Designing a minibinder against a xylanase inhibitor C-terminal domain-containing protein

The target was a xylanase inhibitor C-terminal domain-containing protein from Mesangiospermae.

Target sequence: MSDVAGECFQYALFFLNTVSLTYTPLILNPVSTASGYFAGDPFTDYFIGVKSIKINENFVPLNTSLLSINTEGYGGTKISTADPYTVMETTIYNAVIDTFVEELAKANVPRVASVATFGACFNSKNIVGTRGGPAVPQIDVVLQSKSVYWRIFGANSTVQVKNAVLCLGFVDGGAKPRTSIVIGGHQLENNLL

Starting binder sequence: MSLRRLLELAYAEAKASLKGAKLFYNKIVRSDDGSSTATFLFIVVDENGKPLYLVIATIELDD

A model of the two together, with the target as the first chain:
């Protein structure tokens, strides 16, 4: 990269369409949730402020007190590479599922049987591909204000678990998890193309 | 353009804009029309290495 950065940068700008940057402050959790040095990634305890979740134009009805970190360090939202999929406290998970299912039903995409850890799966036969992955409802993680959000498209929100079965890639974390939302890495695959 | 080359260019663009940033995560998605979108997560630190911000960079790689 560095040996050709100047010249390639100018050629790359010719091919780049848009760069969008979204900033959100990291929040201190007074009680560590990391498993220690041997977890691999020393930065697994990055907490962010989440105000709400929006699917398409619909705010997901959820208990906002779960989005705050209490004095014992419970709650809130962290990002982690140790979890392959986003894990959500049960009431948040169910509200997200219900809202997502309703949006897909409007698009005549039928729900099918759950697969393993994924509670919401769909017949993907008629779901077309887009710039952001499968044409499913967008999920916005609303950060410090309504105008600052992390938009998650189908490529990051869904998993093709088998032919014609696409699942929402979120996992139920139980009723009293240490952290209410753990945003997991939906793994980059070499075959995204 | 190869996936590796696309990653290098997208990373250079994001890093040039975010002095002091450390790459935490990346994902590239290519659609059926040949367009691609890259998402990068950076942790921005101060001069002492203290983490300050999460930055989500989204880069669209064609028209």
């Amino acid at each position: 990269m560095s040996d050709v950065a100047g010249e390639c940068f100018q050629y790359a700008l010719f091919f780049l369409n848009t760069v969008s940057l979204t900033y959100t402050p990291l929040i201190l959790n007074p009680v560590s949730t990391a498993s220690g040095y041997f977890a691999g990634d020393p930065f697994t305890d990055y907490f962010i402020g989440v105000k709400s979740i929006k699917i398409n134009e619909n705010f997901v009805p959820l208990n906002t007190s779960l989005l705050s970190i209490n004095t014992e360090g419970y709650g809130g939202t962290k990002i982690s590479t140790a979890d392959p999929y986003t894990v959500m406290e049960t009431t948040i998970y169910n509200a997200v599922i219900d809202t997502f299912v309703e949006e897909l039903a409007k698009a005549n995409v039928p729900r099918v049987a759950s697969v393993a850890t994924f509670g919401a799966c769909f017949n993907s036969k008629n779901i077309v591909g887009t710039r952001g992955g499968p044409a499913v409802p967008q999920i916005d993680v609303v950060l410090q204000s309504k105008s600052v959000y992390w938009r998650i498209f189908g490529a990051n929100s869904t998993v093709q678990v088998k032919n014609a079965v696409l699942c929402l890639g979120f996992v139920d974390g139980g009723a009293k998890p240490r952290t209410s939302i753990v945003i997991g890495g939906h793994q980059l695959e070499n075959n995204l193309l | 353009m190869s996936l590796r080359r696309l990653l290098e260019l997208a990373y250079a663009e994001a890093k040039a804009s975010l002095k002091g940033a450390k790459l935490f995560y990346n994902k590239i998605v290519r659609s059926d029309d040949g367009s691609s979108t890259a998402t990068f997560l950076f942790i921005v630190v101060d001069e002492n290495g203290k983490p300050l911000y999460l930055v989500i960079a989204t880069i669209e790689l064609d028209d």

Every structure and binding effect described here was computed, and none was measured.

1. The first candidate made the swaps I28L, L54Y and E60R in the starting binder, which served as the template (the best design so far). I28 grazed target L188 and L192. L54 rested on target T24, I48 and I79, and L54 and E60 made backbone hydrogen bonds to target T24 and T18, respectively. With these swaps, binding was expected to decrease sharply. No reliable binding pose emerged. Tyrosine may have crowded the site that leucine filled, but the three swaps could not be separated.

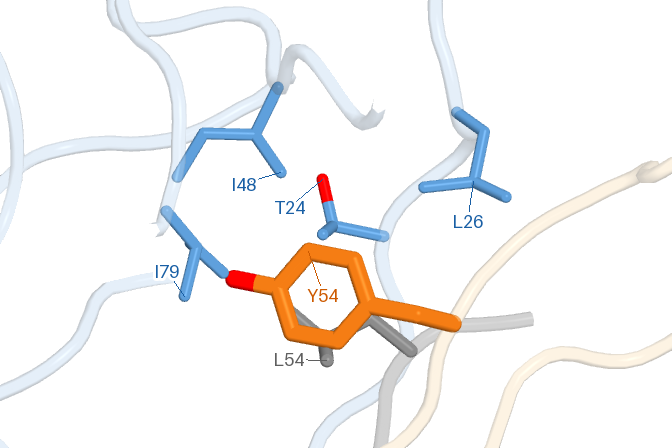
L54Y beside target T24, L26, I48 and I79, with the old side chain gray, the new one orange and target residues blue. In every panel, a dashed line is a polar contact in that particular model; the discussion ignores those that don't recur across predictions.

2. The swap S17E changed a binder loop residue that lightly touched target L21. It left the design an about equally good predicted binder, and the template stayed. The glutamate only brushed target L21 and Y23, so its extra length and charge apparently found no useful partner.

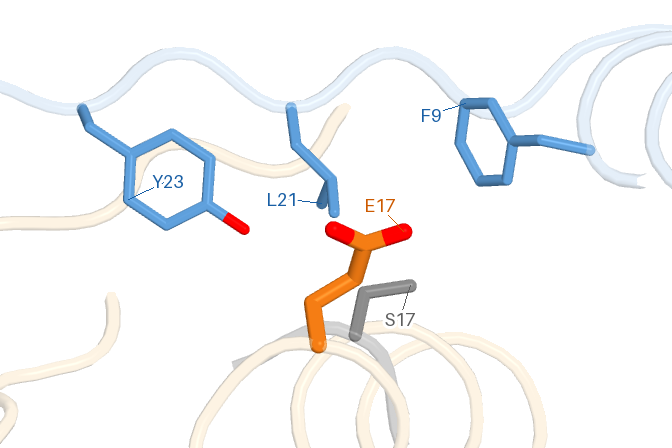
S17E with target F9, L21 and Y23.

3. N26S shortened a residue in the binder's first strand that grazed target L188. With it in place, predicted binding was stronger, and this candidate became the template. Serine made no lasting target contact. Elsewhere, binder L18 gained contact with target L21, while binder S31 lost its packing against target R131. The benefit may have been indirect, since these contacts did not clearly explain it.

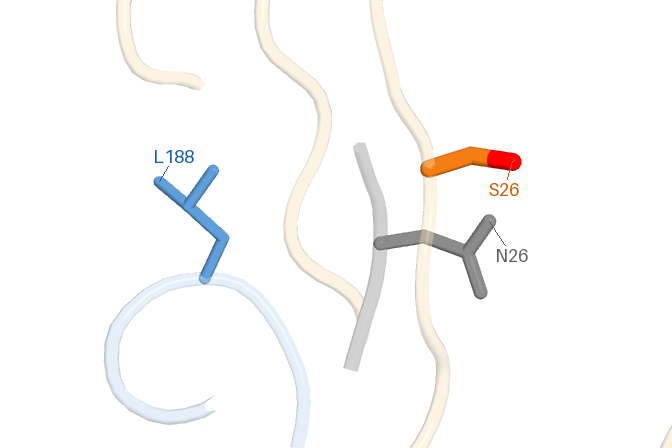
N26S near target L188.

4. This candidate combined K27T, R30V, V55S and E60Q. K27 skimmed target L188, R30 had no regular partner, and V55 lay against target L21 and Y23. E60 paired with the backbone of target N17 and T18 and formed a salt bridge with target R131. The candidate was predicted to bind far more loosely and was dropped. It could not be placed on the target with confidence. Losing the salt bridge and the nonpolar valine were both plausible costs, though neither was tested alone.

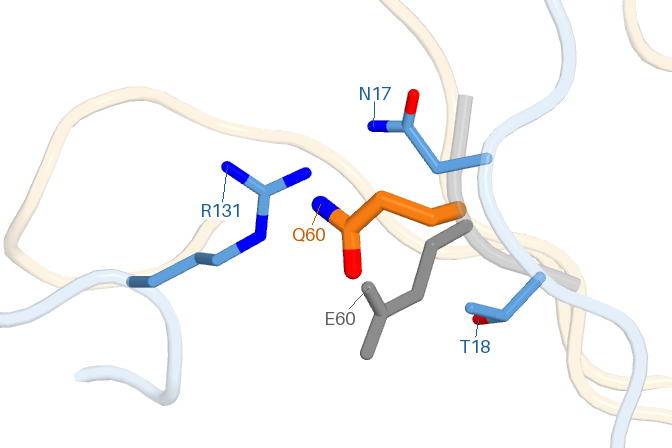
E60Q with target N17, T18 and R131, the variant laid onto the earlier design's pose.

5. Next came D32E, L54I, A57M and I59W. D32 had no lasting target contact, L54 sat on target T24, I48 and I79, A57 brushed target S20 and L21, and I59 rested on target V19. Set against the template, this was a far weaker predicted binder, and it was discarded. The model found no dependable pose. Three swaps fell in the binder's third strand, where added bulk or altered branching could have disturbed backbone pairing with the target.

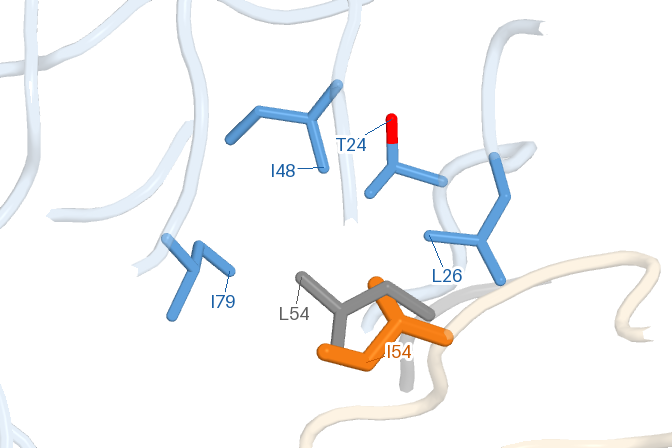
L54I among target T24, L26, I48 and I79.

6. I56V removed one carbon from a binder residue that packed against target W150 and shared a backbone hydrogen bond with target T22. Binding was expected to decrease, so isoleucine stayed. Valine kept the hydrogen bond but no longer packed on the tryptophan. The pose shifted, and binder L41 and L18 lost target W150 and L21, respectively. Isoleucine's reach probably helped seat the binder against the large aromatic ring.

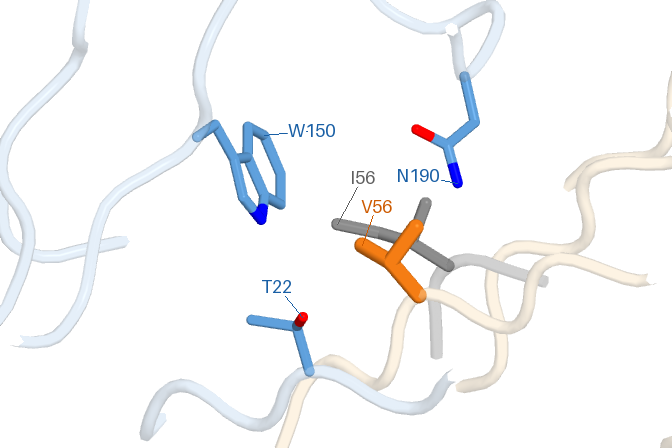
I56V with target T22, W150 and N190.

7. This candidate carried V29L, S35W, P51S and T58Y. V29 had no consistent partner, S35 grazed target R131, P51 lay on target Y46, and T58 paired with the backbone of target S20. The swaps left a weaker predicted binder and were not kept. W35 packed against target N17 and R131, L29 brushed target A155, and Y58 kept its backbone bond, but S51 only skimmed target L26 and Y46. The pose moved, and binder D62 lost its salt bridge to target R131. The new bulk may have displaced more useful contacts than it supplied.

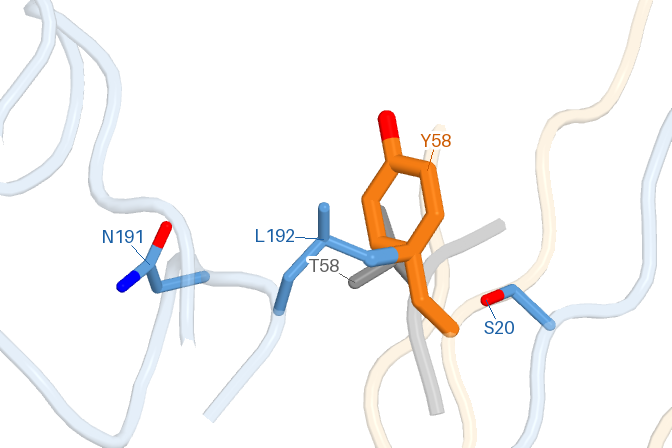
T58Y with target S20, N191 and L192.

8. S17D, I28L and L52V came together. S17 lightly touched target V19 and L21, I28 had no steady partner, and L52 made a backbone hydrogen bond to target L26. With these in place, predicted binding was stronger, and all three entered the template. D17 packed against target Y23 and hydrogen-bonded to it, L28 grazed target L192, and V52 preserved the backbone bond. Binder E13 gained target L21 and binder S31 engaged target T130 and R131, while binder L18 lost target L21 and Y23. Aspartate may have suited the tyrosine better than the longer glutamate had, although the gain belonged to the group. I28L was evidently tolerable, making it a less likely culprit in the first candidate.

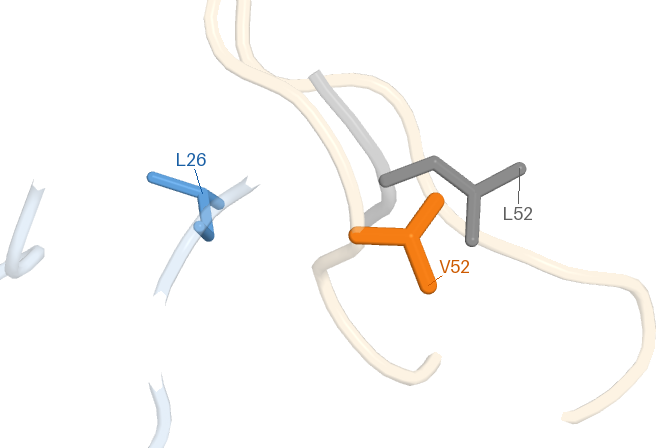
L52V beside target L26.

9. L9E put a charge into the binder's helix, where the leucine had no lasting target contact. The candidate was predicted to bind much more loosely and was set aside. Glutamate lay against target F15, and binder E13 lost target L21. A carboxylate is a poor partner for a phenyl ring, and the leucine may also have helped position the helix.

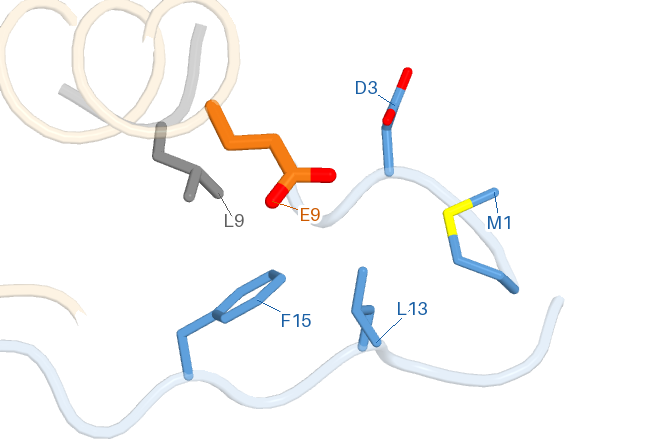
L9E with target M1, D3, L13 and F15, the old binder laid onto the new pose.

10. The swaps here were F24Y, T37L, T39I and I59V. F24 nestled against target Y46, I79 and T81, T37 hydrogen-bonded to the backbone of target R131, T39 had no regular partner, and I59 rested on target V19. Set against the template, this was a stronger predicted binder, and it took over. Y24 kept the ring's contacts and added a hydrogen bond to the backbone of target T81, while V59 stayed on target V19. L37 packed against target R131 and F153, and binder I39 and T58 also met F153, though binder S31 lost its hydrogen bonds to the target. Covering that phenylalanine with nonpolar side chains probably helped, but no swap could be credited individually.

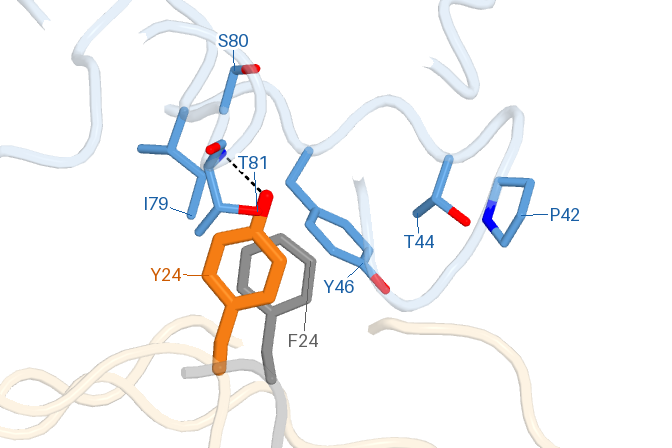
F24Y with target P42, T44, Y46, I79, S80 and T81.

11. V29S changed a binder residue that now packed against target G132 and A155. Binding was expected to decrease, and valine was retained. Serine only brushed target A155 and N156. Binder E60 gained packing on target T18, but binder Y24 lost its hydrogen bond to target T81. The small, polar serine probably covered the glycine and alanine surface less well.

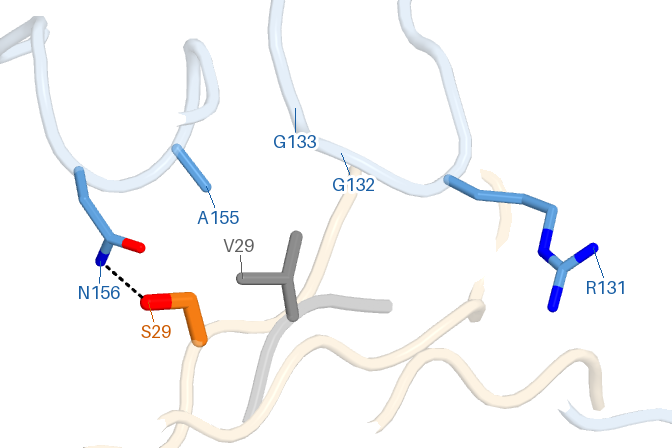
V29S with target R131, G132, G133, A155 and N156.

12. This candidate combined Y24F, L37M, L41I and V55F. Y24 contacted target Y46, I79 and T81, L37 lay on target R131 and F153, L41 on target W150, and V55 on target Y23. The swaps left a far weaker predicted binder and were rejected. All four positions kept their packing partners and F55 added target L21, but F24 lacked the hydroxyl that had bonded to target T81. Binder K27, I43 and Y53 lost target A155, L26 and T24, respectively. Similar chemistry in different shapes seemed to fit less well across the sheet.

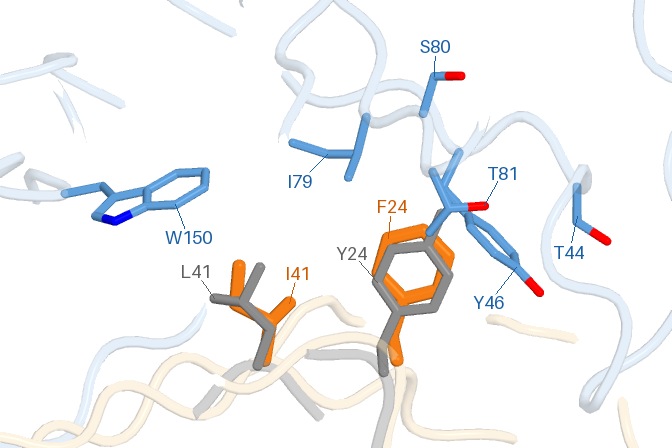
Y24F and L41I with target T44, Y46, I79, S80, T81 and W150.

13. S36G removed a binder side chain that grazed target R131. With glycine in place, predicted binding was about the same, and the template stood. G36 still skimmed the arginine. Binder E60 and L61 gained backbone hydrogen bonds to target N17 and R131, respectively, while E60 lost its salt bridge and binder I39 lost target F153. The gains and losses may have cancelled.

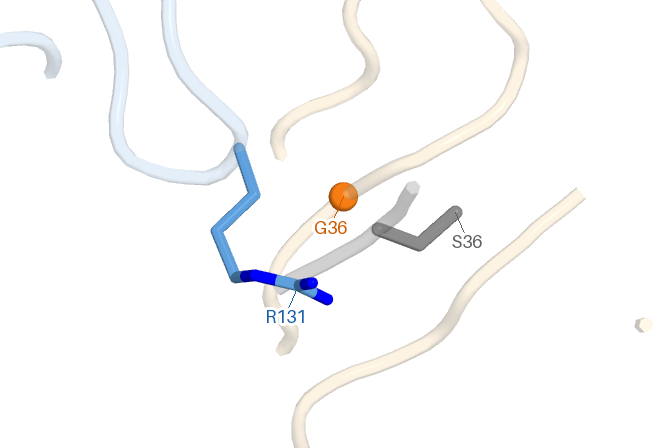
S36G beside target R131.

14. R5K, V59M and E60L followed. R5 had no steady partner, V59 rested on target V19, and E60 paired with the backbone of target T18 and formed a salt bridge with target R131. The candidate was predicted to bind more loosely and was not adopted. K5 remained unengaged and M59 stayed on target V19. L60 kept the backbone pairing, hydrogen-bonded to target R131 and packed against it and target F153, but could not form a salt bridge. That may have mattered, as may binder Y24 losing its bond to target T81.

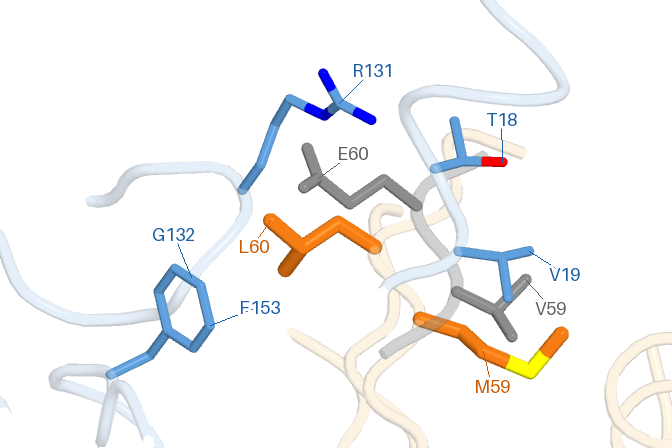
E60L and V59M with target T18, V19, R131, G132 and F153.

15. This candidate made the swaps E13A, A14L and S35T. In the binder's helix, E13 lay on target V19 and L21, and A14 brushed target L21 and Y23. S35 packed against target R131. The result was a roughly equivalent predicted binder, so the template stayed. A13 met target A12, L14 grazed target V19 and L21, and T35 kept the arginine contact. Binder L18 replaced D17 against target Y23, and binder L7 reached target L192. The helix appeared to have traded one set of contacts for a comparable one.

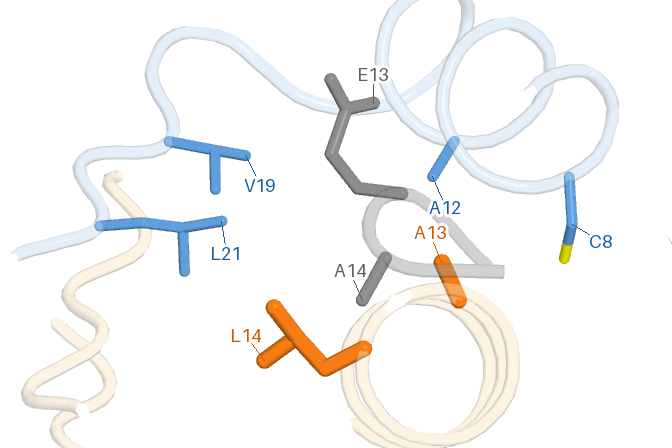
E13A and A14L with target C8, A12, V19 and L21, the old binder laid onto the new pose.

16. V44Q altered a residue in the binder's second strand with no consistent target contact. Binding was expected to decrease, and the swap was dropped. Glutamine lightly touched target Y23 and binder Y53 packed against it, while binder D17 lost its hydrogen bond to that residue. Binder L9 and E13 lost target N17 and L21, respectively. Valine favors strands and may have supported the binder's own fold.

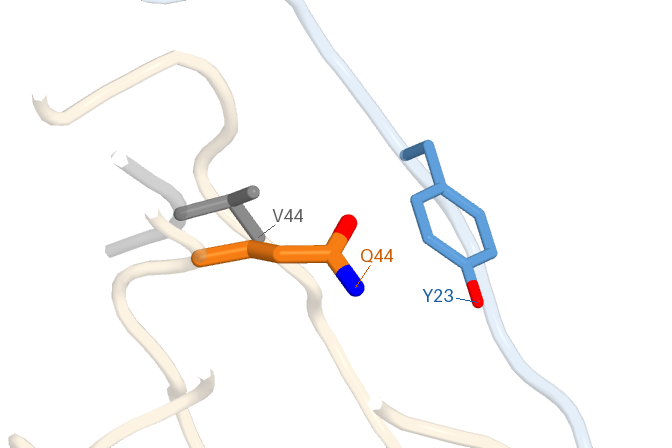
V44Q near target Y23.

17. A14S added a hydroxyl to a binder helix residue that skimmed target L21 and Y23. It left a far weaker predicted binder and was not kept. Serine brushed only target L21, and binder L9, E13 and K27 lost target N17, L21 and A155, respectively. Since leucine had been tolerated here alongside other swaps, polarity or serine's weaker preference for helices seemed a likelier cause than size.

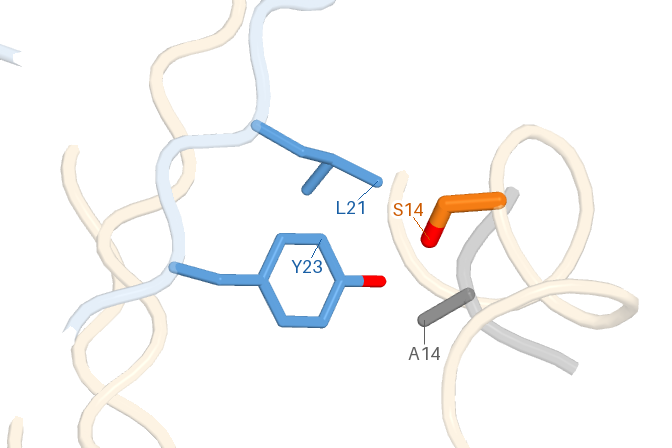
A14S with target L21 and Y23.

The best design was candidate 10, which carried S17D, F24Y, N26S, I28L, T37L, T39I, L52V and I59V. It was predicted to bind far better than the starting binder, with a confidently modelled interface.

Final binder sequence: MSLRRLLELAYAEAKADLKGAKLYYSKLVRSDDGSSLAIFLFIVVDENGKPVYLVIATVELDD

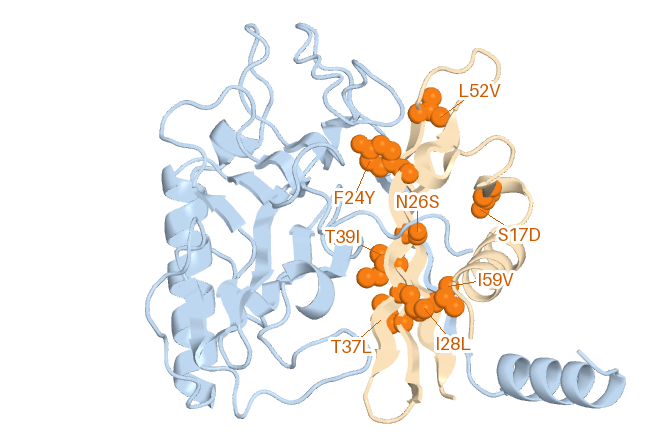
The final complex, with the target pale blue, the binder pale orange and side chains that differ from the start as orange spheres.

The predictions favored a binder whose third strand paired with the target's backbone, through binder V52, L54, I56, T58, E60 and D62 along target L26, T24, T22, S20, T18 and L16. Nonpolar side chains lined this pairing. Binder L54 sat against target I48 and I79, and I56 and L41 covered target W150, with I56 preferred over the shorter valine. Binder V29 suited target G132 and A155 better than serine did.

Other favored features arrived in groups, so their individual worth was less certain: binder Y24 packing by target Y46 and bonding to T81, binder L37 and I39 over target F153, and binder D17 bonding to target Y23. Acidic binder E60 and D62 complemented target R131, although one candidate lost the E60 salt bridge without a net predicted cost.

The predictions argued against the polar swaps tried at binder L9, A14, V29 and V44, even where the original residue hardly touched the target. They also favored leaving binder L54, V55 and E60 alone, though those changes were only ever tested in combination.